# Antibody Fv variants against Comamonas excisionase

Target, excisionase from Comamonas: MKQTETATAATRDTVRTDPGQEPSVDWVLAEKYEELTGVTPMAVHNRRRAGVWLDGKHCAVVARRLYVNIKEADKWIQSQISPRRLA

Starting Fv: VH: EVQLVESGGGLIQPGGSLRLSCAASGFTLSSYLMSWVRQAPGKGLEWVSVIFRDGVTSYADSVKGRFTISRDNSKNTLYLQMSSLRAEDTAVYYCARMGILYFDYWGQGTMVTVSS VL: DIQMTQSPFTLSASVGDRVTITCRASQSSNTVVNWYQQKPGKAPKLLIYATNNRASGVPSRFSGSESGTDFTLTISSLQPEDFATYYCQQNSSKGLTFGQGTKVEIK

All structures were predicted, and every binding outcome was computed from them rather than measured. Numbering is sequential along each chain; HC and LC mark the antibody's heavy and light chains, and unprefixed residues belong to the target.

## 1. HC D104R and LC N91Q

The first variant paired HC D104R in CDR-H3 with LC N91Q in CDR-L3. The aspartate had no consistent target contact, while the asparagine grazed V61 and V62. Predicted binding was weaker, so the starting Fv remained the working design. The complex could not be modelled reliably, and neither swap could be singled out as the cause.

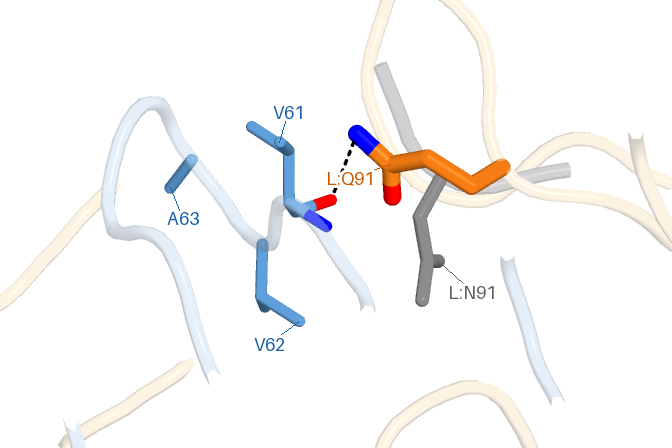
LC N91Q beside V61, V62 and A63, with the old side chain gray, the new one orange and target residues blue. The close-ups each come from a single predicted structure, whose polar contacts are dashed; a bond that most other predictions lack is treated as absent in the text.

## 2. LC S56T

LC S56T added a methyl group to a CDR-L2 serine that made no lasting contact with the target. Computed binding was essentially unchanged, and the swap was dropped. The threonine hydrogen-bonded to the backbone of G20, but a bond to a loop may gain little over the bonds to water that it replaces.

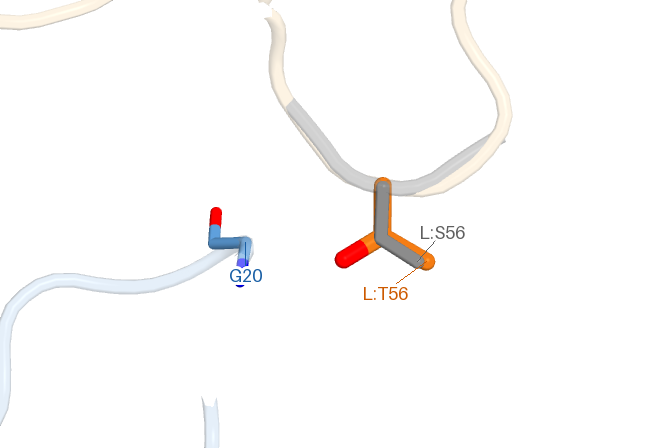
LC S56T near G20, with the old binder laid onto the new pose.

## 3. LC K94D

LC K94D reversed the charge of a CDR-L3 lysine that had no regular partner on the target. Predicted binding was stronger, and the variant became the working design. The aspartate formed a salt bridge with R64. The gain probably came from offering this loop arginine a complementary charge in place of a like one.

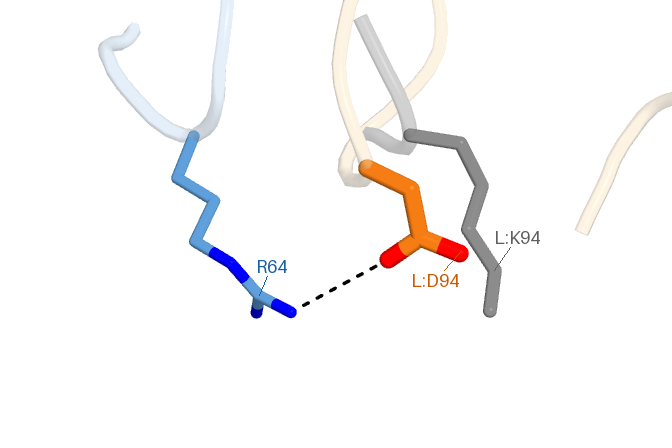
LC K94D with target residue R64.

## 4. HC Y102A

HC Y102A removed an aromatic ring from CDR-H3, where the tyrosine had not engaged the target consistently. Computed binding went up, and the swap was carried forward.

The alanine only brushed Q21, but the Fv shifted. HC M98 now packed against V62, and HC L101 exchanged its contact with A60 for one with W27. Removing the bulky ring may have let the loop's other hydrophobic residues settle more closely onto the target's strands.

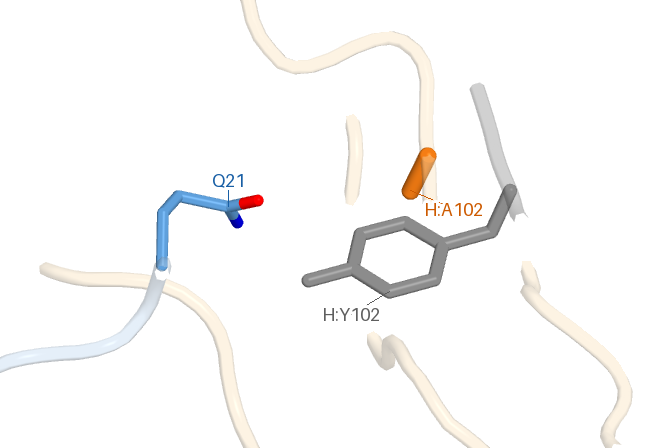
HC Y102A with target residue Q21.

## 5. LC S92G and LC S93G

LC S92G and LC S93G replaced adjacent CDR-L3 serines. LC S92 had shared a backbone-to-backbone hydrogen bond with A63, and LC S93 had lightly touched V61, A63 and R64. The pair was predicted to be beneficial, and both swaps entered the working design.

In the adjusted pose, LC G92 only skimmed V61 and R64, while LC N91 took over the backbone bond to A63 and LC G93 formed another with R64. Glycine allows backbone angles that are unfavorable for serine, which plausibly helped the two main chains align. The swaps came together, so neither could be credited alone.

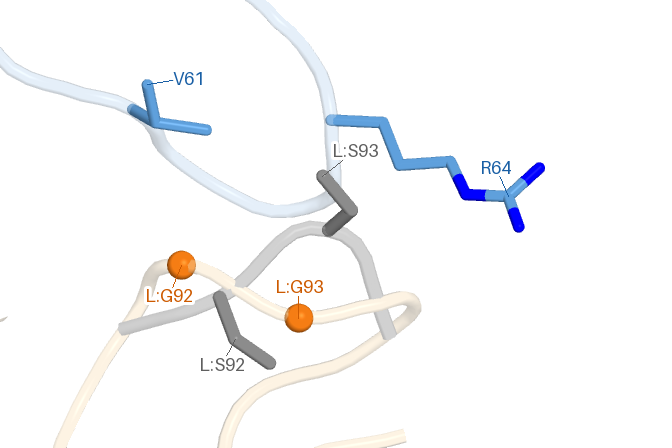
LC S92G and LC S93G with V61 and R64.

## 6. HC I100V and HC D104L

This variant combined HC I100V and HC D104L in CDR-H3. The isoleucine had rested against W27 and Y67, whereas the aspartate lacked a stable contact. Predicted binding stayed about level, and neither swap was kept.

Valine retained both aromatic partners, and leucine packed against P19 and Q21. As the Fv moved, HC R97 hydrogen-bonded to the G20 backbone, and HC Y105 gained packing and a hydrogen bond with Q21, but HC Y32 lost P23. The added loop contacts may have been worth little, or been offset by that loss.

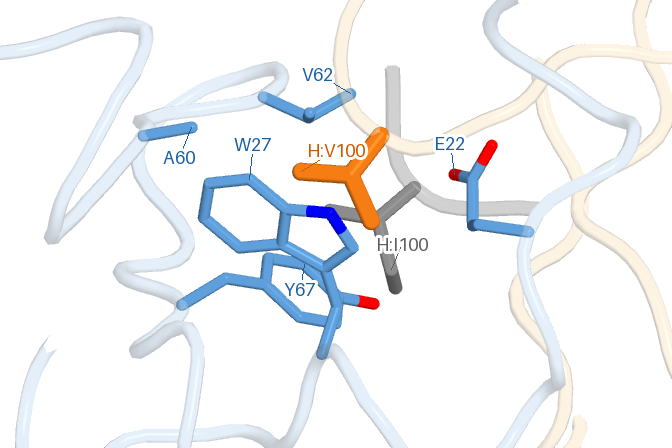
HC I100V among E22, W27, A60, V62 and Y67.

## 7. LC N30G

LC N30G removed the side chain of a CDR-L1 asparagine that hydrogen-bonded to the backbone of R48, in a target helix. The swap was expected to hurt binding and was not adopted.

Glycine made only glancing contact with R48 and D55, and both HC F52 and LC N91 lost their packing against V62. Elsewhere, HC S31 and HC Y32 reached S24, and LC L96 packed against A63. These additions apparently did not make up for the missing hydrogen bond and the looser fit around V62.

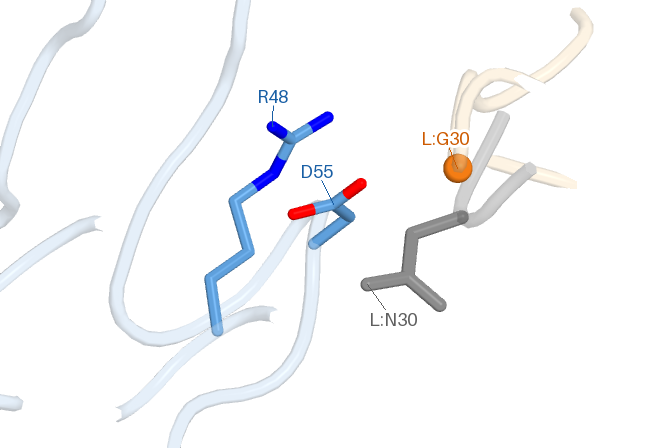
LC N30G near R48 and D55, with the old binder superposed on the new pose.

## 8. LC L96N

LC L96N put a polar amide in place of a CDR-L3 leucine that just reached V62 and A63. Computed binding went down, so the leucine stayed.

The asparagine had no persistent target contact, although the shifted Fv gained a hydrogen bond from the HC S31 backbone to S24 and packing between LC Y49 and P19. The contacts alone did not explain the decline. Leucine may have supported the nonpolar surface where the two antibody chains meet.

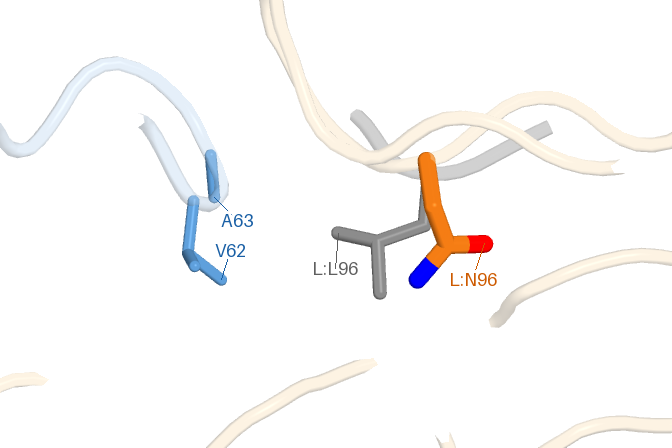
LC L96N with V62 and A63.

## 9. HC G99S

HC G99S gave a small side chain to a CDR-H3 glycine in faint contact with P23. The swap was predicted to be neutral and was left out. Serine grazed P19, while a change in pose moved HC Y32 from P23 to S24 and let the HC S31 backbone bond to S24. This looked like an even trade along the same target loop.

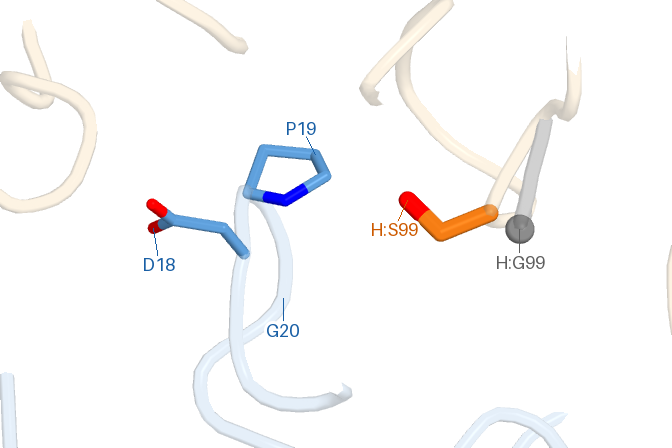
HC G99S near D18, P19 and G20, with the old binder laid onto the new pose.

## 10. HC D54Q

HC D54Q replaced the CDR-H2 aspartate that formed a salt bridge with R65. Predicted binding was far weaker, and the working design kept its aspartate.

No reliable placement of the Fv emerged, so new contacts could not be assigned. Glutamine can hydrogen-bond but is longer and uncharged. Losing the charge pair with R65, a strand residue that HC F52 and HC V56 also packed against, was the likely cause.

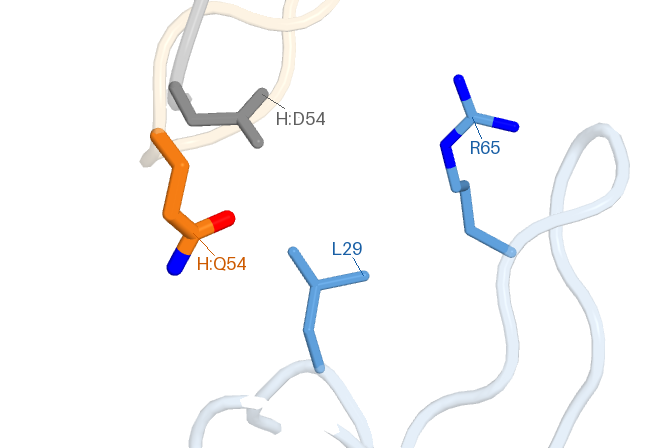
HC D54Q with L29 and R65.

## 11. LC S56T

LC S56T was tried again on the updated working design, in which the serine still had no regular target partner. Computed binding hardly moved, and serine was retained. This time the threonine made no lasting contact either, though LC N30 packed against R48 in the shifted pose. The position seemed too peripheral for an extra methyl group to matter.

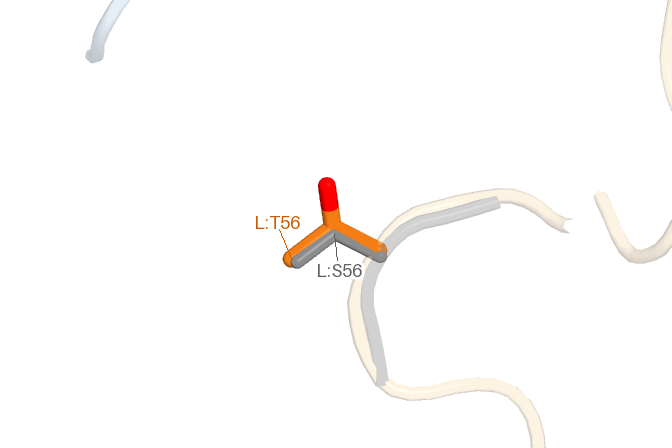
LC S56T, with the old binder superposed on the new pose and no target residue close enough to draw.

## 12. LC V32D

LC V32D introduced a negative charge in CDR-L1, where the valine had lain against D55. The swap was predicted to be strongly deleterious and was discarded.

The aspartate still touched D55 and hydrogen-bonded to the G56 backbone, but it brought two carboxylates close together. The Fv shifted, separating HC Y32 from P23 and loosening LC N91 from V62, while HC S31 gained a bond to S24 and LC L96 packed against A63. Charge repulsion, together with the cost of stripping water from the acids, probably outweighed the new contacts.

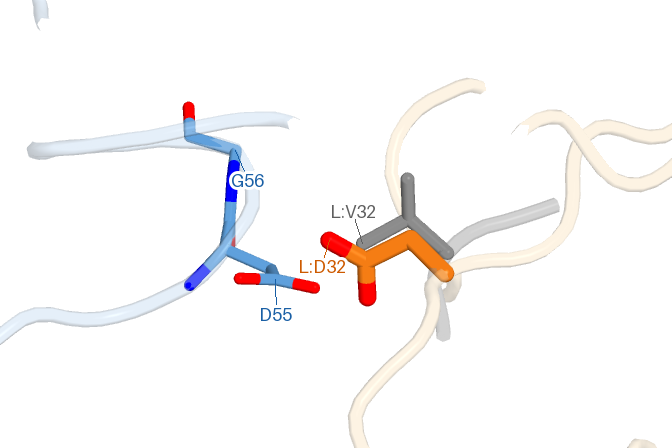
LC V32D with D55 and G56.

## 13. LC R54P

LC R54P placed proline at a CDR-L2 position where arginine had no sustained contact with the target. Predicted binding was much the same, and the working design stood. Proline also stayed off the target, and the altered pose added the HC S31 backbone bond to S24. Neither the lost charge nor the stiffer backbone appeared important to the interface.

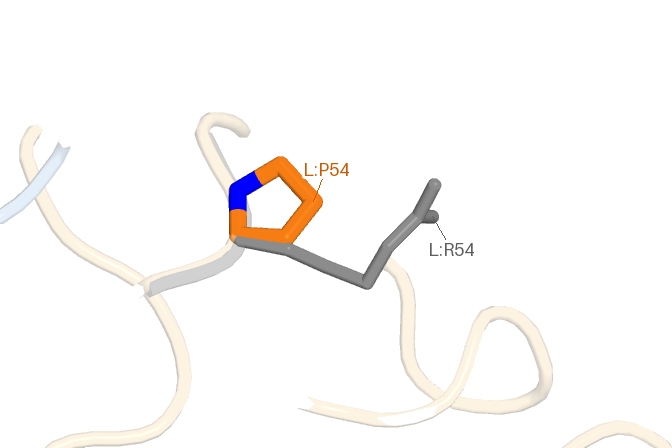
LC R54P, with the old binder laid onto the new pose and no target residue near enough to show.

## 14. HC I100V

HC I100V, now made alone, shortened the side chain that lay against W27 and Y67. It was expected neither to help nor to hurt and was not carried forward. Valine preserved both contacts, while HC Y32 moved from P23 to S24 and the HC S31 backbone bonded to S24. Either branched hydrophobic residue seemed sufficient to cover this aromatic patch.

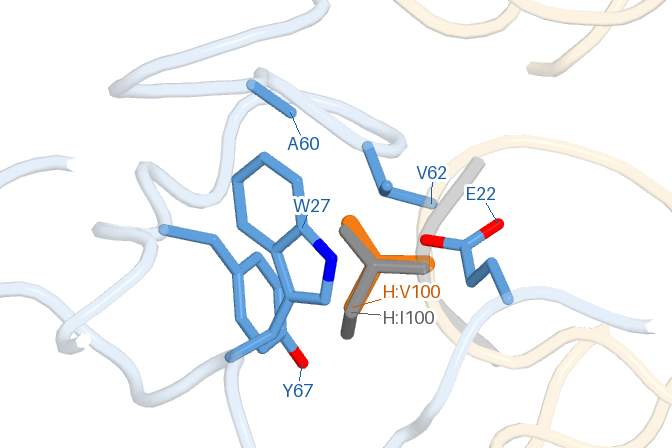
HC I100V among E22, W27, A60, V62 and Y67, with the old binder superposed on the new pose.

## 15. HC G99T and LC G92S

HC G99T was combined with LC G92S, which restored an original serine. The HC glycine had brushed P23, and the LC glycine had brushed V61 and R64. Computed binding held roughly steady, and neither swap was adopted.

Threonine found no consistent partner, while the serine packed against V61 and LC L96 met A63 in the shifted pose. This suggested that glycine was dispensable at LC position 92 while LC G93 was present, although the two swaps could have masked each other.

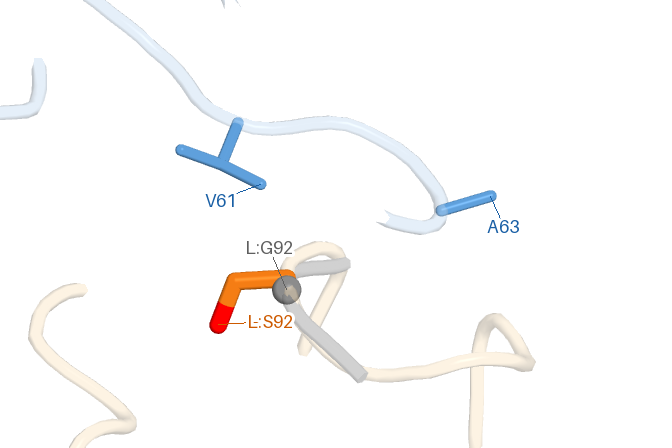
LC G92S near V61 and A63, with the old binder laid onto the new pose.

## Final design

The best design was variant 5, which carried HC Y102A, LC S92G, LC S93G and LC K94D. Its predicted binding was far stronger than that of the starting Fv, and its interface was modelled with confidence.

Final Fv: VH: EVQLVESGGGLIQPGGSLRLSCAASGFTLSSYLMSWVRQAPGKGLEWVSVIFRDGVTSYADSVKGRFTISRDNSKNTLYLQMSSLRAEDTAVYYCARMGILAFDYWGQGTMVTVSS VL: DIQMTQSPFTLSASVGDRVTITCRASQSSNTVVNWYQQKPGKAPKLLIYATNNRASGVPSRFSGSESGTDFTLTISSLQPEDFATYYCQQNGGDGLTFGQGTKVEIK

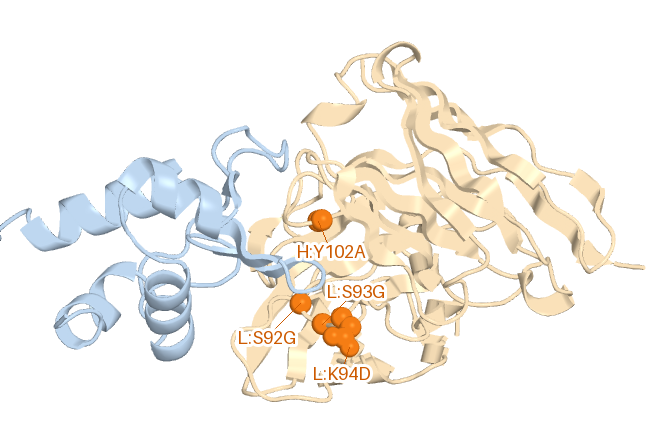
The whole final complex, with the target pale blue, the binder pale orange and side chains that differ from the start as orange spheres.

## What this target wants from a binder

The predictions favored acidic partners for two neighboring arginines, HC D54 for R65 and LC D94 for R64. They also favored hydrophobic cover for the target's strands: HC L33, HC F52 and HC M98 on V62, HC L101 on W27, and isoleucine or valine at HC position 100 against W27 and Y67.

Small residues were preferred in parts of the CDR3 loops. Alanine beat tyrosine at HC position 102, and a glycine-containing CDR-L3 made backbone bonds to A63 and R64 through LC N91 and LC G93. LC N30 supplied a useful hydrogen bond to the R48 backbone. HC R53 made one to the W27 backbone but was never varied.

The predictions argued most strongly against neutralizing HC D54 or placing an acid at LC position 32, beside D55. They also disfavored removing the LC N30 side chain or replacing LC L96 with a polar amide. Extra contacts along the target's P19 to S24 stretch, and the swaps tried in CDR-L2, brought no clear computed gain.